Case study: a minibinder against an alphaproteobacterial RES domain

The target is a RES domain-containing protein from Alphaproteobacteria, and the sequence shown may be one domain of it. RES domains are best known from bacterial toxin-antitoxin systems, in which the toxin attacks the cofactor NAD+. The binder is a minibinder of 79 residues that meets the target mainly through its strands and a helix near its C-terminal end. All structures and binding effects described here were calculated; none was measured.

Target sequence: MALEQIAVRPDGYRDALEASANGGRWSVPQNSTPGTSVLYTSMQRDGALAEVASYMIELTPLPRSNPLKVSTIALTASRVVRLQMGDLEALGVDRSRYGTRDYFVTQQIGAALEHLGVDGLIARSARYDCDNLMIFTTQHGFDQTLEVVSTEEVEWRDWARRRGMLKGLE

Starting binder sequence: MKKKKKEEFFKISDNYYILIIFYLTDDGVTLEAYEVDVDDDDDDVDDEFLRSRARRPKRSVFMSFRAFRVLMSILEANF

Backbone model:
């Protein structure tokens, strides 16, 4: 399966293809035990931007206006699983809490999928009306492509303001 | 209480396998995954060989019996 995906990194990342170190919805962070190594991507540019912006608006103090690095990534994946919201509910995810930061169940699903040799997970974004693709980097094969095709910069506060995400925060 | 295990070997590529060990507990299933690297020159790759080359597990993952059955059913439908 060959795909083009969008990854967004805060300024200061050196490599757009680097897996998240601090964990996420589908990835247990690295601590005293190994975490789940996931590269987060989105099927849509605004979906990737919404994921990062929704994180940044929760920070105190609100991060300064700075450019986000938006990368288009060409990749192939061979063992891809799509989990629809109904599948996630059957696995124990509470749909009404999917947009919260309570990641316990989804992190267990991500860890199990990585263990079982899955290299890609497709699931709905909690932040935008699109699908996301999570790449389990430890399971992504040597014969698979993963490369940056293009990069642009987007001013995150300007973008988020146009979407009404900064109401009451500035 | 940790009980009876099942082992499954998944070939990812000619040089890379995953060994999954399933432990049954009172409340569900614990999965332990081991990465197994195989050299190009290895010819007689069997379960004993793969088991002897298994690296430390990355993490134990727990699932209820119901969630495990659902996940395995989804994976079988896709693979």
């Amino acid at each position: 399966m060959a795909l083009e995906q969008i990854a967004v990194r805060p300024d200061g990342y050196r490599d757009a293809l680097e897996a998240s170190a601090n964990g996420g919805r589908w990835s247990v962070p690295q601590n005293s035990t190994p975490g789940t190594s996931v590269l987060y991507t989105s099927m849509q540019r605004d979906g990737a931007l919404a994921e990062v912006a929704s994180y940044m608006i929760e920070l105190t103090p609100l991060p300064r206006s700075n450019p986000l690095k938006v990368s288009t990534i060409a990749l192939t994946a061979s063992r891809v699983v799509r989990l629809q919201m109904g599948d996630l509910e059957a696995l124990g995810v509470d749909r009404s809490r999917y947009g919260t930061r309570d990641y316990f169940v989804t992190q267990q699903i991500g860890a199990a999928l990585e263990h079982l040799g899955v290299d890609g997970l497709i699931a709905r974004s909690a932040r935008y009306d699109c699908d996301n693709l999570m790449i389990f980097t430890t399971q992504h094969g040597f014969d698979q492509t993963l490369e940056v095709v293009s990069t642009e910069e987007v001013e995150w506060r300007d973008w988020a303001r146009r979407r009404g995400m900064l109401k009451g925060l500035e | 209480m940790k009980k009876k295990k099942k082992e499954e070997f998944f070939k990812i590529s000619d040089n890379y396998y995953i060994l999954i060990i399933f432990y049954l507990t009172d409340d569900g299933v614990t999965l332990e995954a081991y990465e197994v690297d195989v050299d190009d020159d290895d010819d007689d790759v069997d379960d004993e060989f793969l088991r002897s080359r298994a690296r430390r597990p990355k993490r134990s993952v727990f699932m209820s019996f119901r969630a495990f059955r659902v996940l395995m059913s989804i994976l079988e439908a896709n693979f």

The site on the target is a mixed surface. Its helices supply D87, A90, L91, V105, Q108 and the run from A111 to L116; a strand supplies V80 to L83; and loops add P34, G35, S78, R79, G117, V118 and Q139. Much of it is greasy, but R79, D87, E114 and H115 bring charge or polarity, and backbone groups are within reach of hydrogen bonds. In the starting model, the binder's I20, L31 and A33 lay against the target's H115, its V70 and L71 against L91, and its F79 against R79 and the neighboring strand. In the binder loop before strand 4, the backbone of R59 hydrogen-bonded to H115. Each step below changed the working design, meaning the best so far, and a change was kept only if it ranked higher.

The first step was Y34A, in strand 3 of the binder. It was predicted to bind far more weakly, and the starting design stayed in place. Y34 had no lasting partner on the target, and with A34 the model no longer settled on a trustworthy placement of the binder. Since Y34 was not an interface residue, the contacts do not explain the loss; the large ring may have mattered within the binder itself.

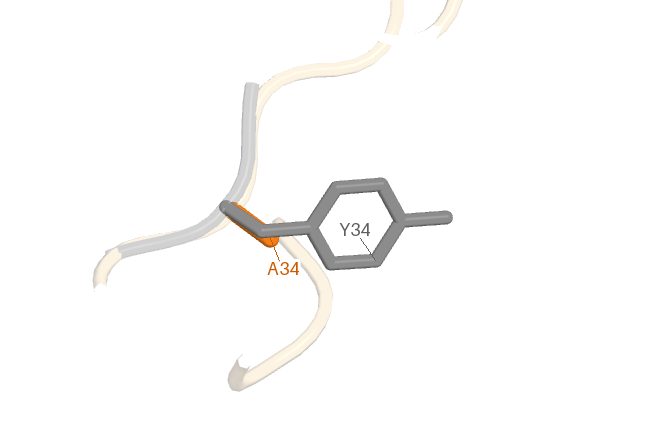
Y34A in close-up, with the old side chain in gray and the new one in orange, laid onto the earlier design's pose; target residues would be blue, but none is close enough to be drawn. Here and below, any dashes link polar atoms that lie close in one sampled model; the text goes by what most predictions agree on, which may be fewer bonds.

The second step combined Y16F in strand 2, P57R in the loop before strand 4, and A67Q in the C-terminal helix. Together they were predicted to tighten binding, and all three became part of the working design. The clearest new contacts were at position 67, where A67 had only grazed L91. Q67 hydrogen-bonded through its side chain to the backbone of L91 and also to Q108, as a polar amide can and a methyl group cannot. F16 kept the same faint contact with T138 that Y16 had, and R57 did not yet reach the target. The three were not tested apart, so the credit is shared.

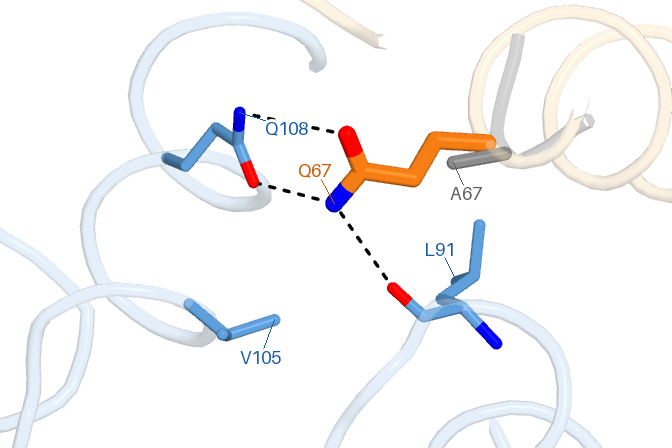
A67Q in close-up, with the target's L91, V105 and Q108.

The third step was I12L, in strand 1. It scored above the working design and was kept. I12 had only brushed R79, Q139 and G141, whereas L12 lay firmly against R79 and G117. The binder also shifted on the target: F16 now rested on R79, I18 met L116, and the side chain of R57 hydrogen-bonded to the backbone of E114. In exchange, I20 left H115, F22 left L116, and K58 lost its salt bridge with E114. Leucine and isoleucine are equally greasy, so the gain probably came from shape and from the new placement.

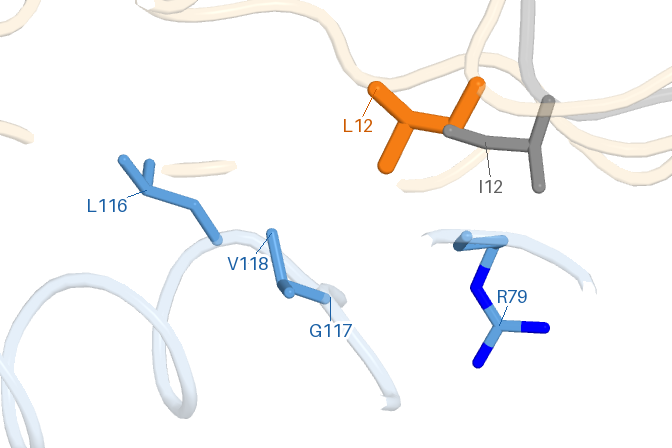
I12L in close-up, with the old binder laid onto the new pose and the target's R79, L116, G117 and V118 drawn.

The fourth step joined F16D, R57N and Q67W. It ranked far lower, and the working design was unchanged. Before it, F16 covered R79, R57 hydrogen-bonded to the backbone of E114 and H115 and to Q139, and Q67 hydrogen-bonded to Q108. The new model gave no dependable placement, so the replacements' contacts cannot be read. Three working side chains were lost at once, which may be reason enough, but no single one can be blamed.

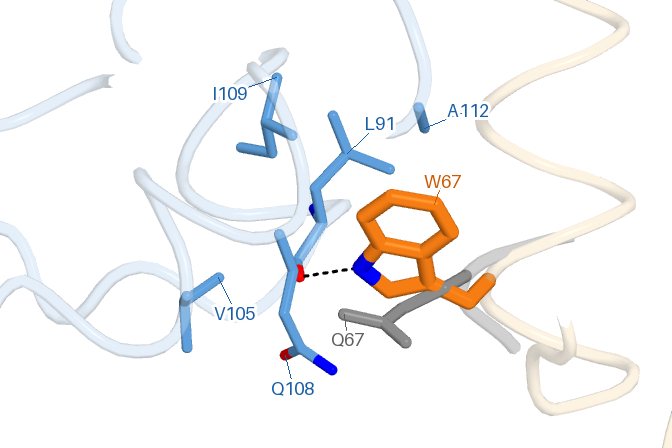
Q67W in close-up, with the target's L91, V105, Q108, I109 and A112.

The fifth step brought together R59S, V61T and Q67L. This set was also predicted to be very harmful, and it was dropped. R59 had lain along P34 while its backbone hydrogen-bonded to H115, V61 had nestled against A112 and H115, and Q67 had held Q108. Again the model found no reliable pose. L67 cannot form the hydrogen bond that Q67 made, which may have contributed, but the set does not separate the three effects.

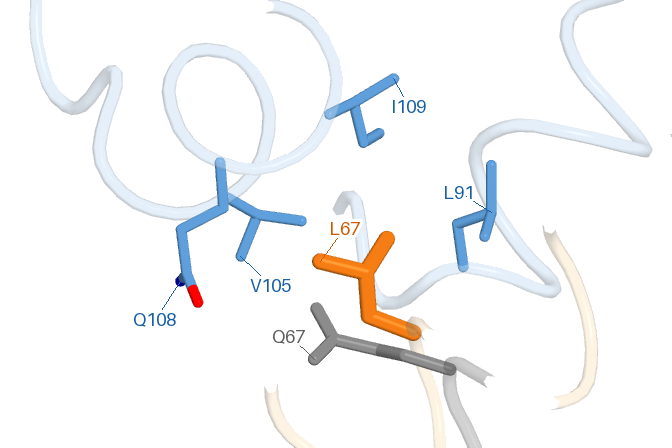
Q67L in close-up, with the target's L91, V105, Q108 and I109.

The sixth step was R59Y alone. It was predicted to bind more weakly, and R59 was retained. On paper Y59 did well: it touched P34, G35 and H115, hydrogen-bonded to T36 and E114, and kept the backbone bond to H115. Elsewhere, however, F16 moved off R79 to F142, I18 lost L116, and N78 lost V81. The richer local contacts do not explain the drop; the losses at a distance may.

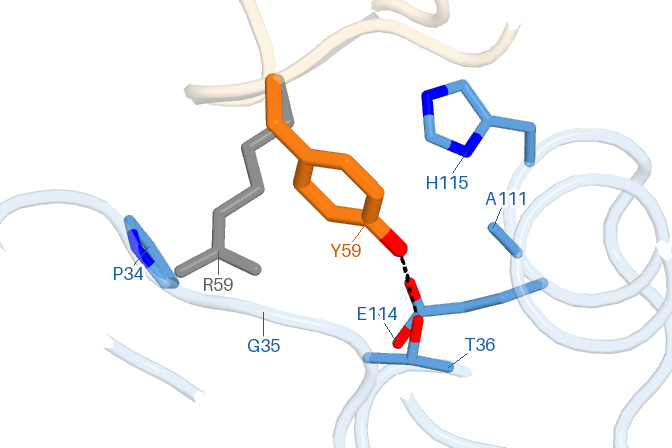
R59Y in close-up, with the old binder laid onto the new pose and the target's P34, G35, T36, A111, E114 and H115 drawn.

The seventh step paired R57E with R66Q and N78T, the latter two in the C-terminal helix. It scored below the working design and was not kept. R57 had hydrogen-bonded to the backbone of E114 and H115 and to Q139, while E57 only skimmed P34. R66 lost a hydrogen bond to the backbone of A90, and N78 lost one to the backbone of R82. The binder shifted, and L12 and F16 came away from R79. A negative charge near E114 may have been unwelcome, though the other two mutations could share the blame.

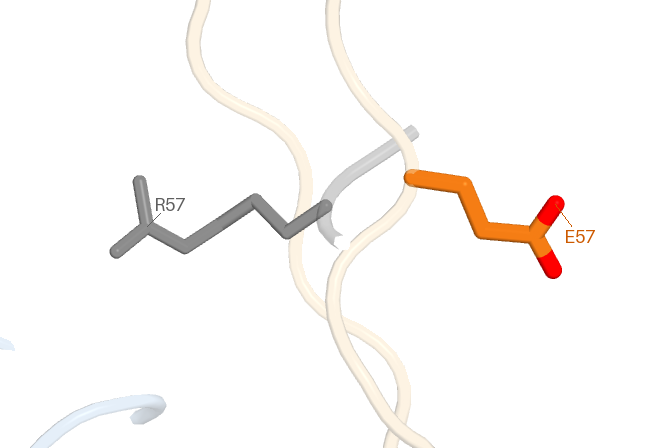
R57E in close-up, with the old binder laid onto the new pose and no target residue close enough to be drawn.

The eighth step was S73A, in the same helix. It made next to no difference to the predicted ranking, and S73 stayed. Neither side chain had a lasting partner on the target, which fits a neutral result. The model did show a new hydrogen bond from the backbone of A33 to H115, but it brought no clear benefit.

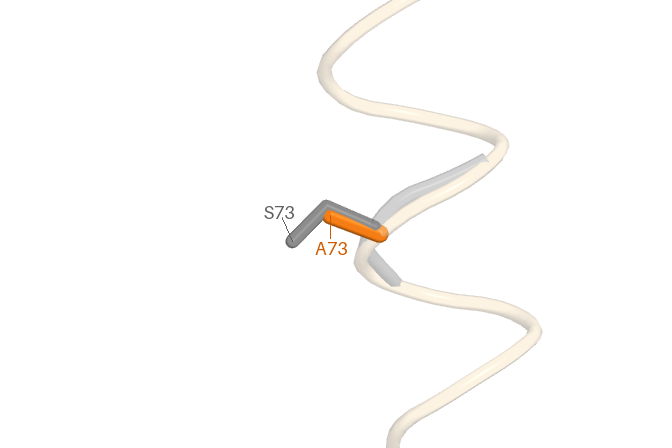
S73A in close-up, with no target residue close enough to be drawn.

The ninth step was N78Q, near the end of the helix. It ranked lower, and N78 was kept. N78 had rested on V81 and hydrogen-bonded to the backbone of R82. Q78 kept that bond but gave up V81, and R57 lost its bond to the backbone of E114. The longer side chain offers the same amide, so its extra length may have cost the contact with V81.

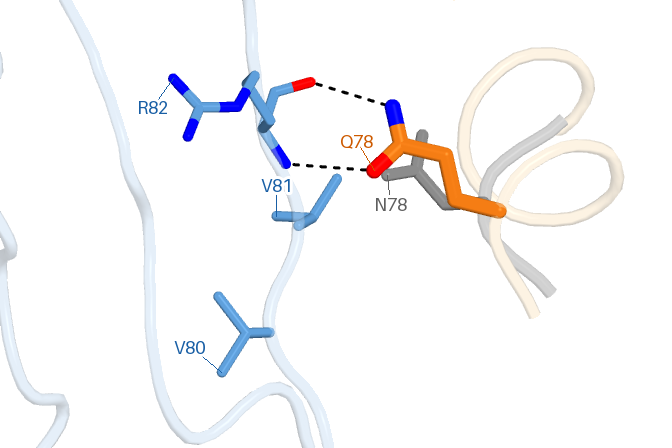
N78Q in close-up, with the target's V80, V81 and R82.

The tenth step was V70A, also in the helix. It was predicted to be helpful and was carried forward. V70 had sat against A90 and L91, and A70 touched the same two residues, so the list of contacts does not explain the gain. Perhaps the smaller side chain relieved some crowding against the target's helix.

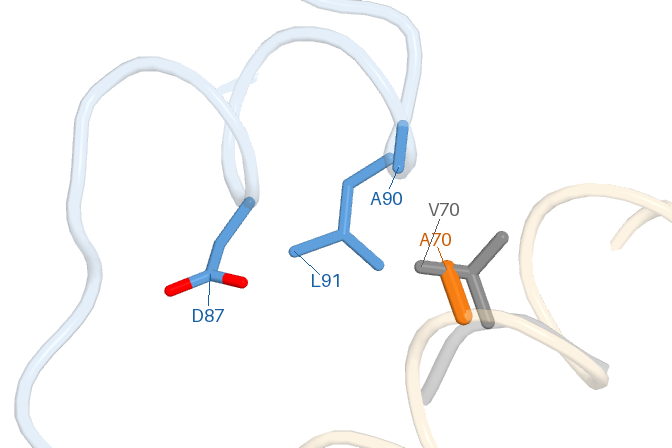
V70A in close-up, with the target's D87, A90 and L91.

The eleventh step was I18A, in strand 2. It was predicted to destabilize the complex severely, and I18 remained. I18 had lain snugly against L116, which A18 could only graze. F16 gained G117, and the backbones of L31 and A33 gained hydrogen bonds to H115, but R57 lost its bond to the backbone of E114. Alanine is probably too small to cover L116, and the gains did not make up for it.

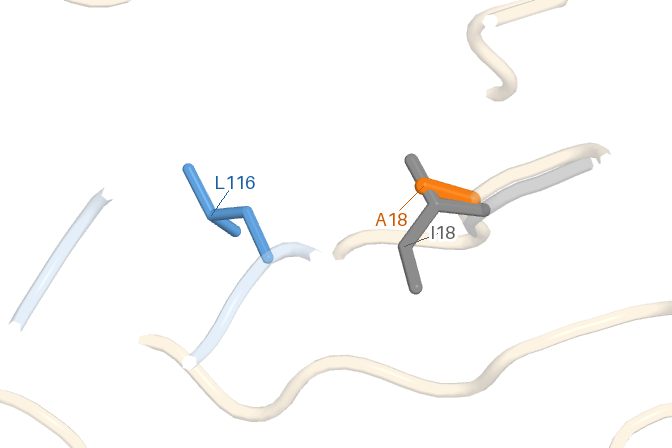
I18A in close-up, with the target's L116.

The twelfth step grouped F16Q, R59M and R66K. It fell far below the working design and was discarded. F16 had covered R79, and Q16 met nothing. R59 had touched P34 and hydrogen-bonded through its backbone to H115, while M59 only brushed A111 and H115. At position 66 both residues made the same light contact with A90. The binder shifted, taking L12 off R79 and G117 and I18 off L116. Losing the aromatic ring over R79 may have hurt, but the set does not isolate it.

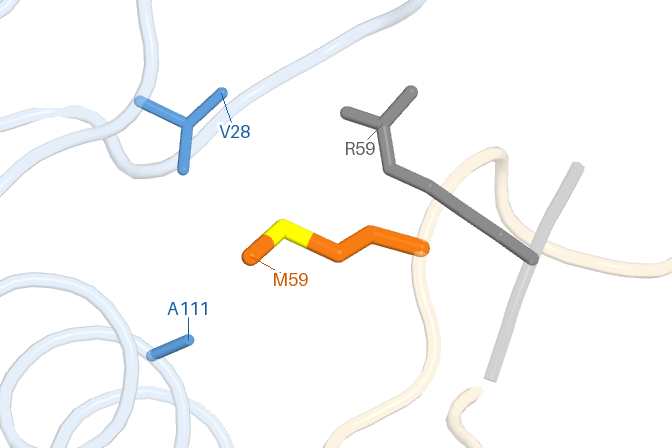
R59M in close-up, with the old binder laid onto the new pose and the target's V28 and A111 drawn.

The thirteenth step combined F10L in strand 1 with Y34A and N78Q, both of which had been tried alone. Together they ranked higher, and all three were kept. Neither position 10 nor position 34 touched the target before or after. Q78 again hydrogen-bonded to the backbone of R82 and again gave up V81. The contacts do not explain the gain. Since Y34A and N78Q had each done worse alone, their effects seem to depend on the rest of the sequence.

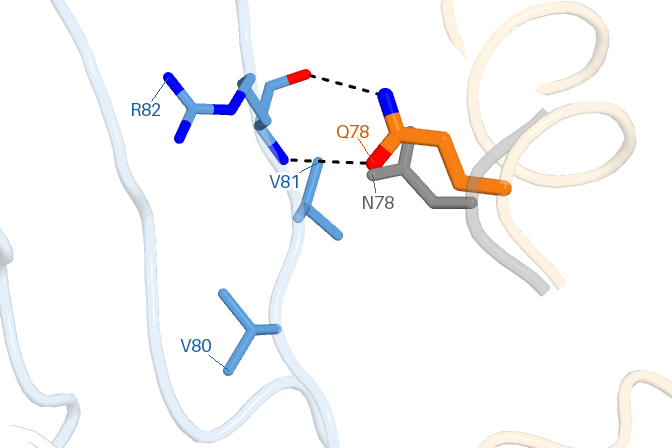
N78Q in close-up, in the set with F10L and Y34A, with the target's V80, V81 and R82.

The fourteenth step put together R59T, L71V and F79Q. It was predicted to weaken binding greatly, and none of it was kept. R59 had touched P34 and H115 and hydrogen-bonded to H115 through its backbone; T59 held only a hydrogen bond to H115. V71 met L91 more firmly than L71 had, but F79 had covered R79 and V81, and Q79 reached nothing. The lost contacts at 59 and 79 are a plausible cause, though the two cannot be separated.

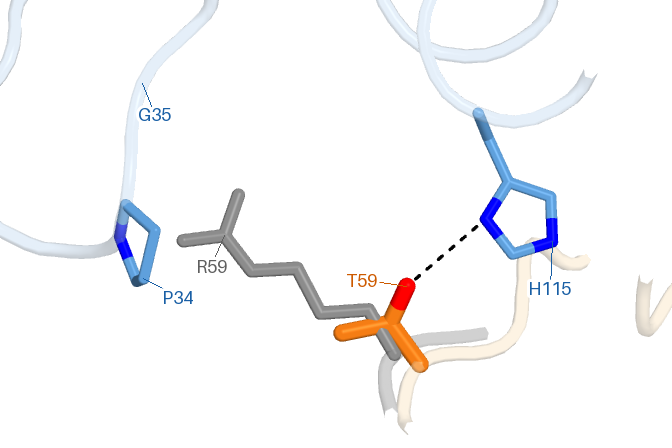
R59T in close-up, with the target's P34, G35 and H115.

The fifteenth step was I18E, in strand 2. It ranked far below the working design, and I18 stayed. E18 still lay against L116, but A33 lost H115 and R57 lost its hydrogen bonds to the backbone of E114 and H115. A charged group set against a leucine is a poor match, which probably accounts for much of the drop.

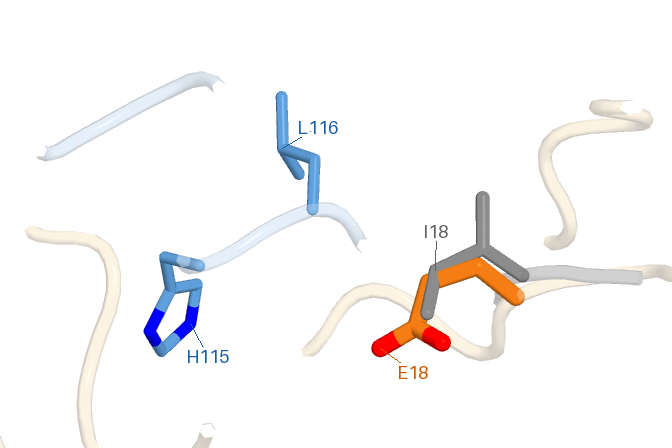
I18E in close-up, with the target's H115 and L116.

The best design overall was therefore the one reached at the thirteenth step. It carries F10L, I12L, Y16F, Y34A, P57R, A67Q, V70A and N78Q, and it was predicted to bind far more tightly than the starting design, with a confidently modelled interface.

Final binder sequence: MKKKKKEEFLKLSDNFYILIIFYLTDDGVTLEAAEVDVDDDDDDVDDEFLRSRARRRKRSVFMSFRQFRALMSILEAQF

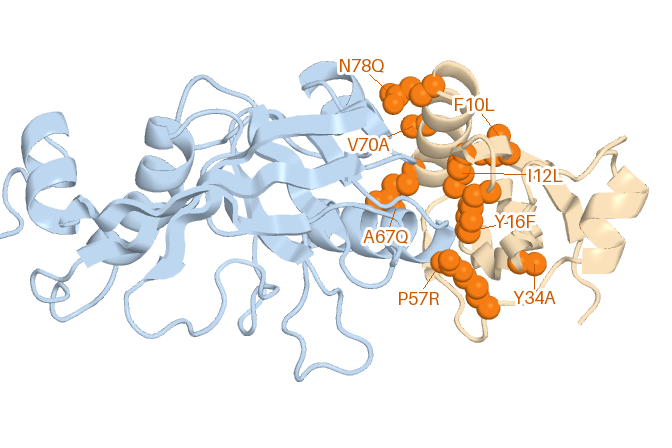
The whole final complex, with the target in pale blue, the binder in pale orange, and the side chains that differ from the start shown as orange spheres.

What the predictions favor is a greasy strand surface framed by well-placed polar contacts. The firmest lesson is at position 18, which faces the target's L116: isoleucine served well, while alanine and glutamate, each tested alone, were both strongly unfavorable. That spot wants a bulky, uncharged side chain. At position 12, leucine was favored over isoleucine beside R79 and G117, and at position 70, alanine over valine against A90 and L91. Both came from single mutations, so shape and size matter even among greasy residues.

Other positions carry more doubt. Arginine at 59, next to P34 and H115, was never improved on: tyrosine alone did worse, and serine, methionine and threonine appeared only in sets that failed badly. Arginine at 57 reaches the backbone of E114 and H115 as well as Q139, and sets replacing it with asparagine or glutamate did worse. Glutamine at 67 bonds to Q108 and the backbone of L91; it arrived in a helpful set, while tryptophan and leucine appeared in harmful ones. Phenylalanine at 16 covers R79, and the sets that put aspartate or glutamine there fell far. At 79, the one set that swapped phenylalanine for glutamine also did badly, so an aromatic ring is the cautious choice.

Some positions resist a simple rule. Glutamine at 78 and alanine at 34 were unfavorable alone but part of a favorable set, so they are best judged in the sequence that will carry them. Position 73, away from the target, tolerated serine or alanine equally. Above all, the predictions advise against shrinking or charging the residue over L116, and against giving up the polar contacts around E114 and H115 without a replacement. They also warn that adding contacts at one spot, as tyrosine did at 59, is no guarantee of a better complex.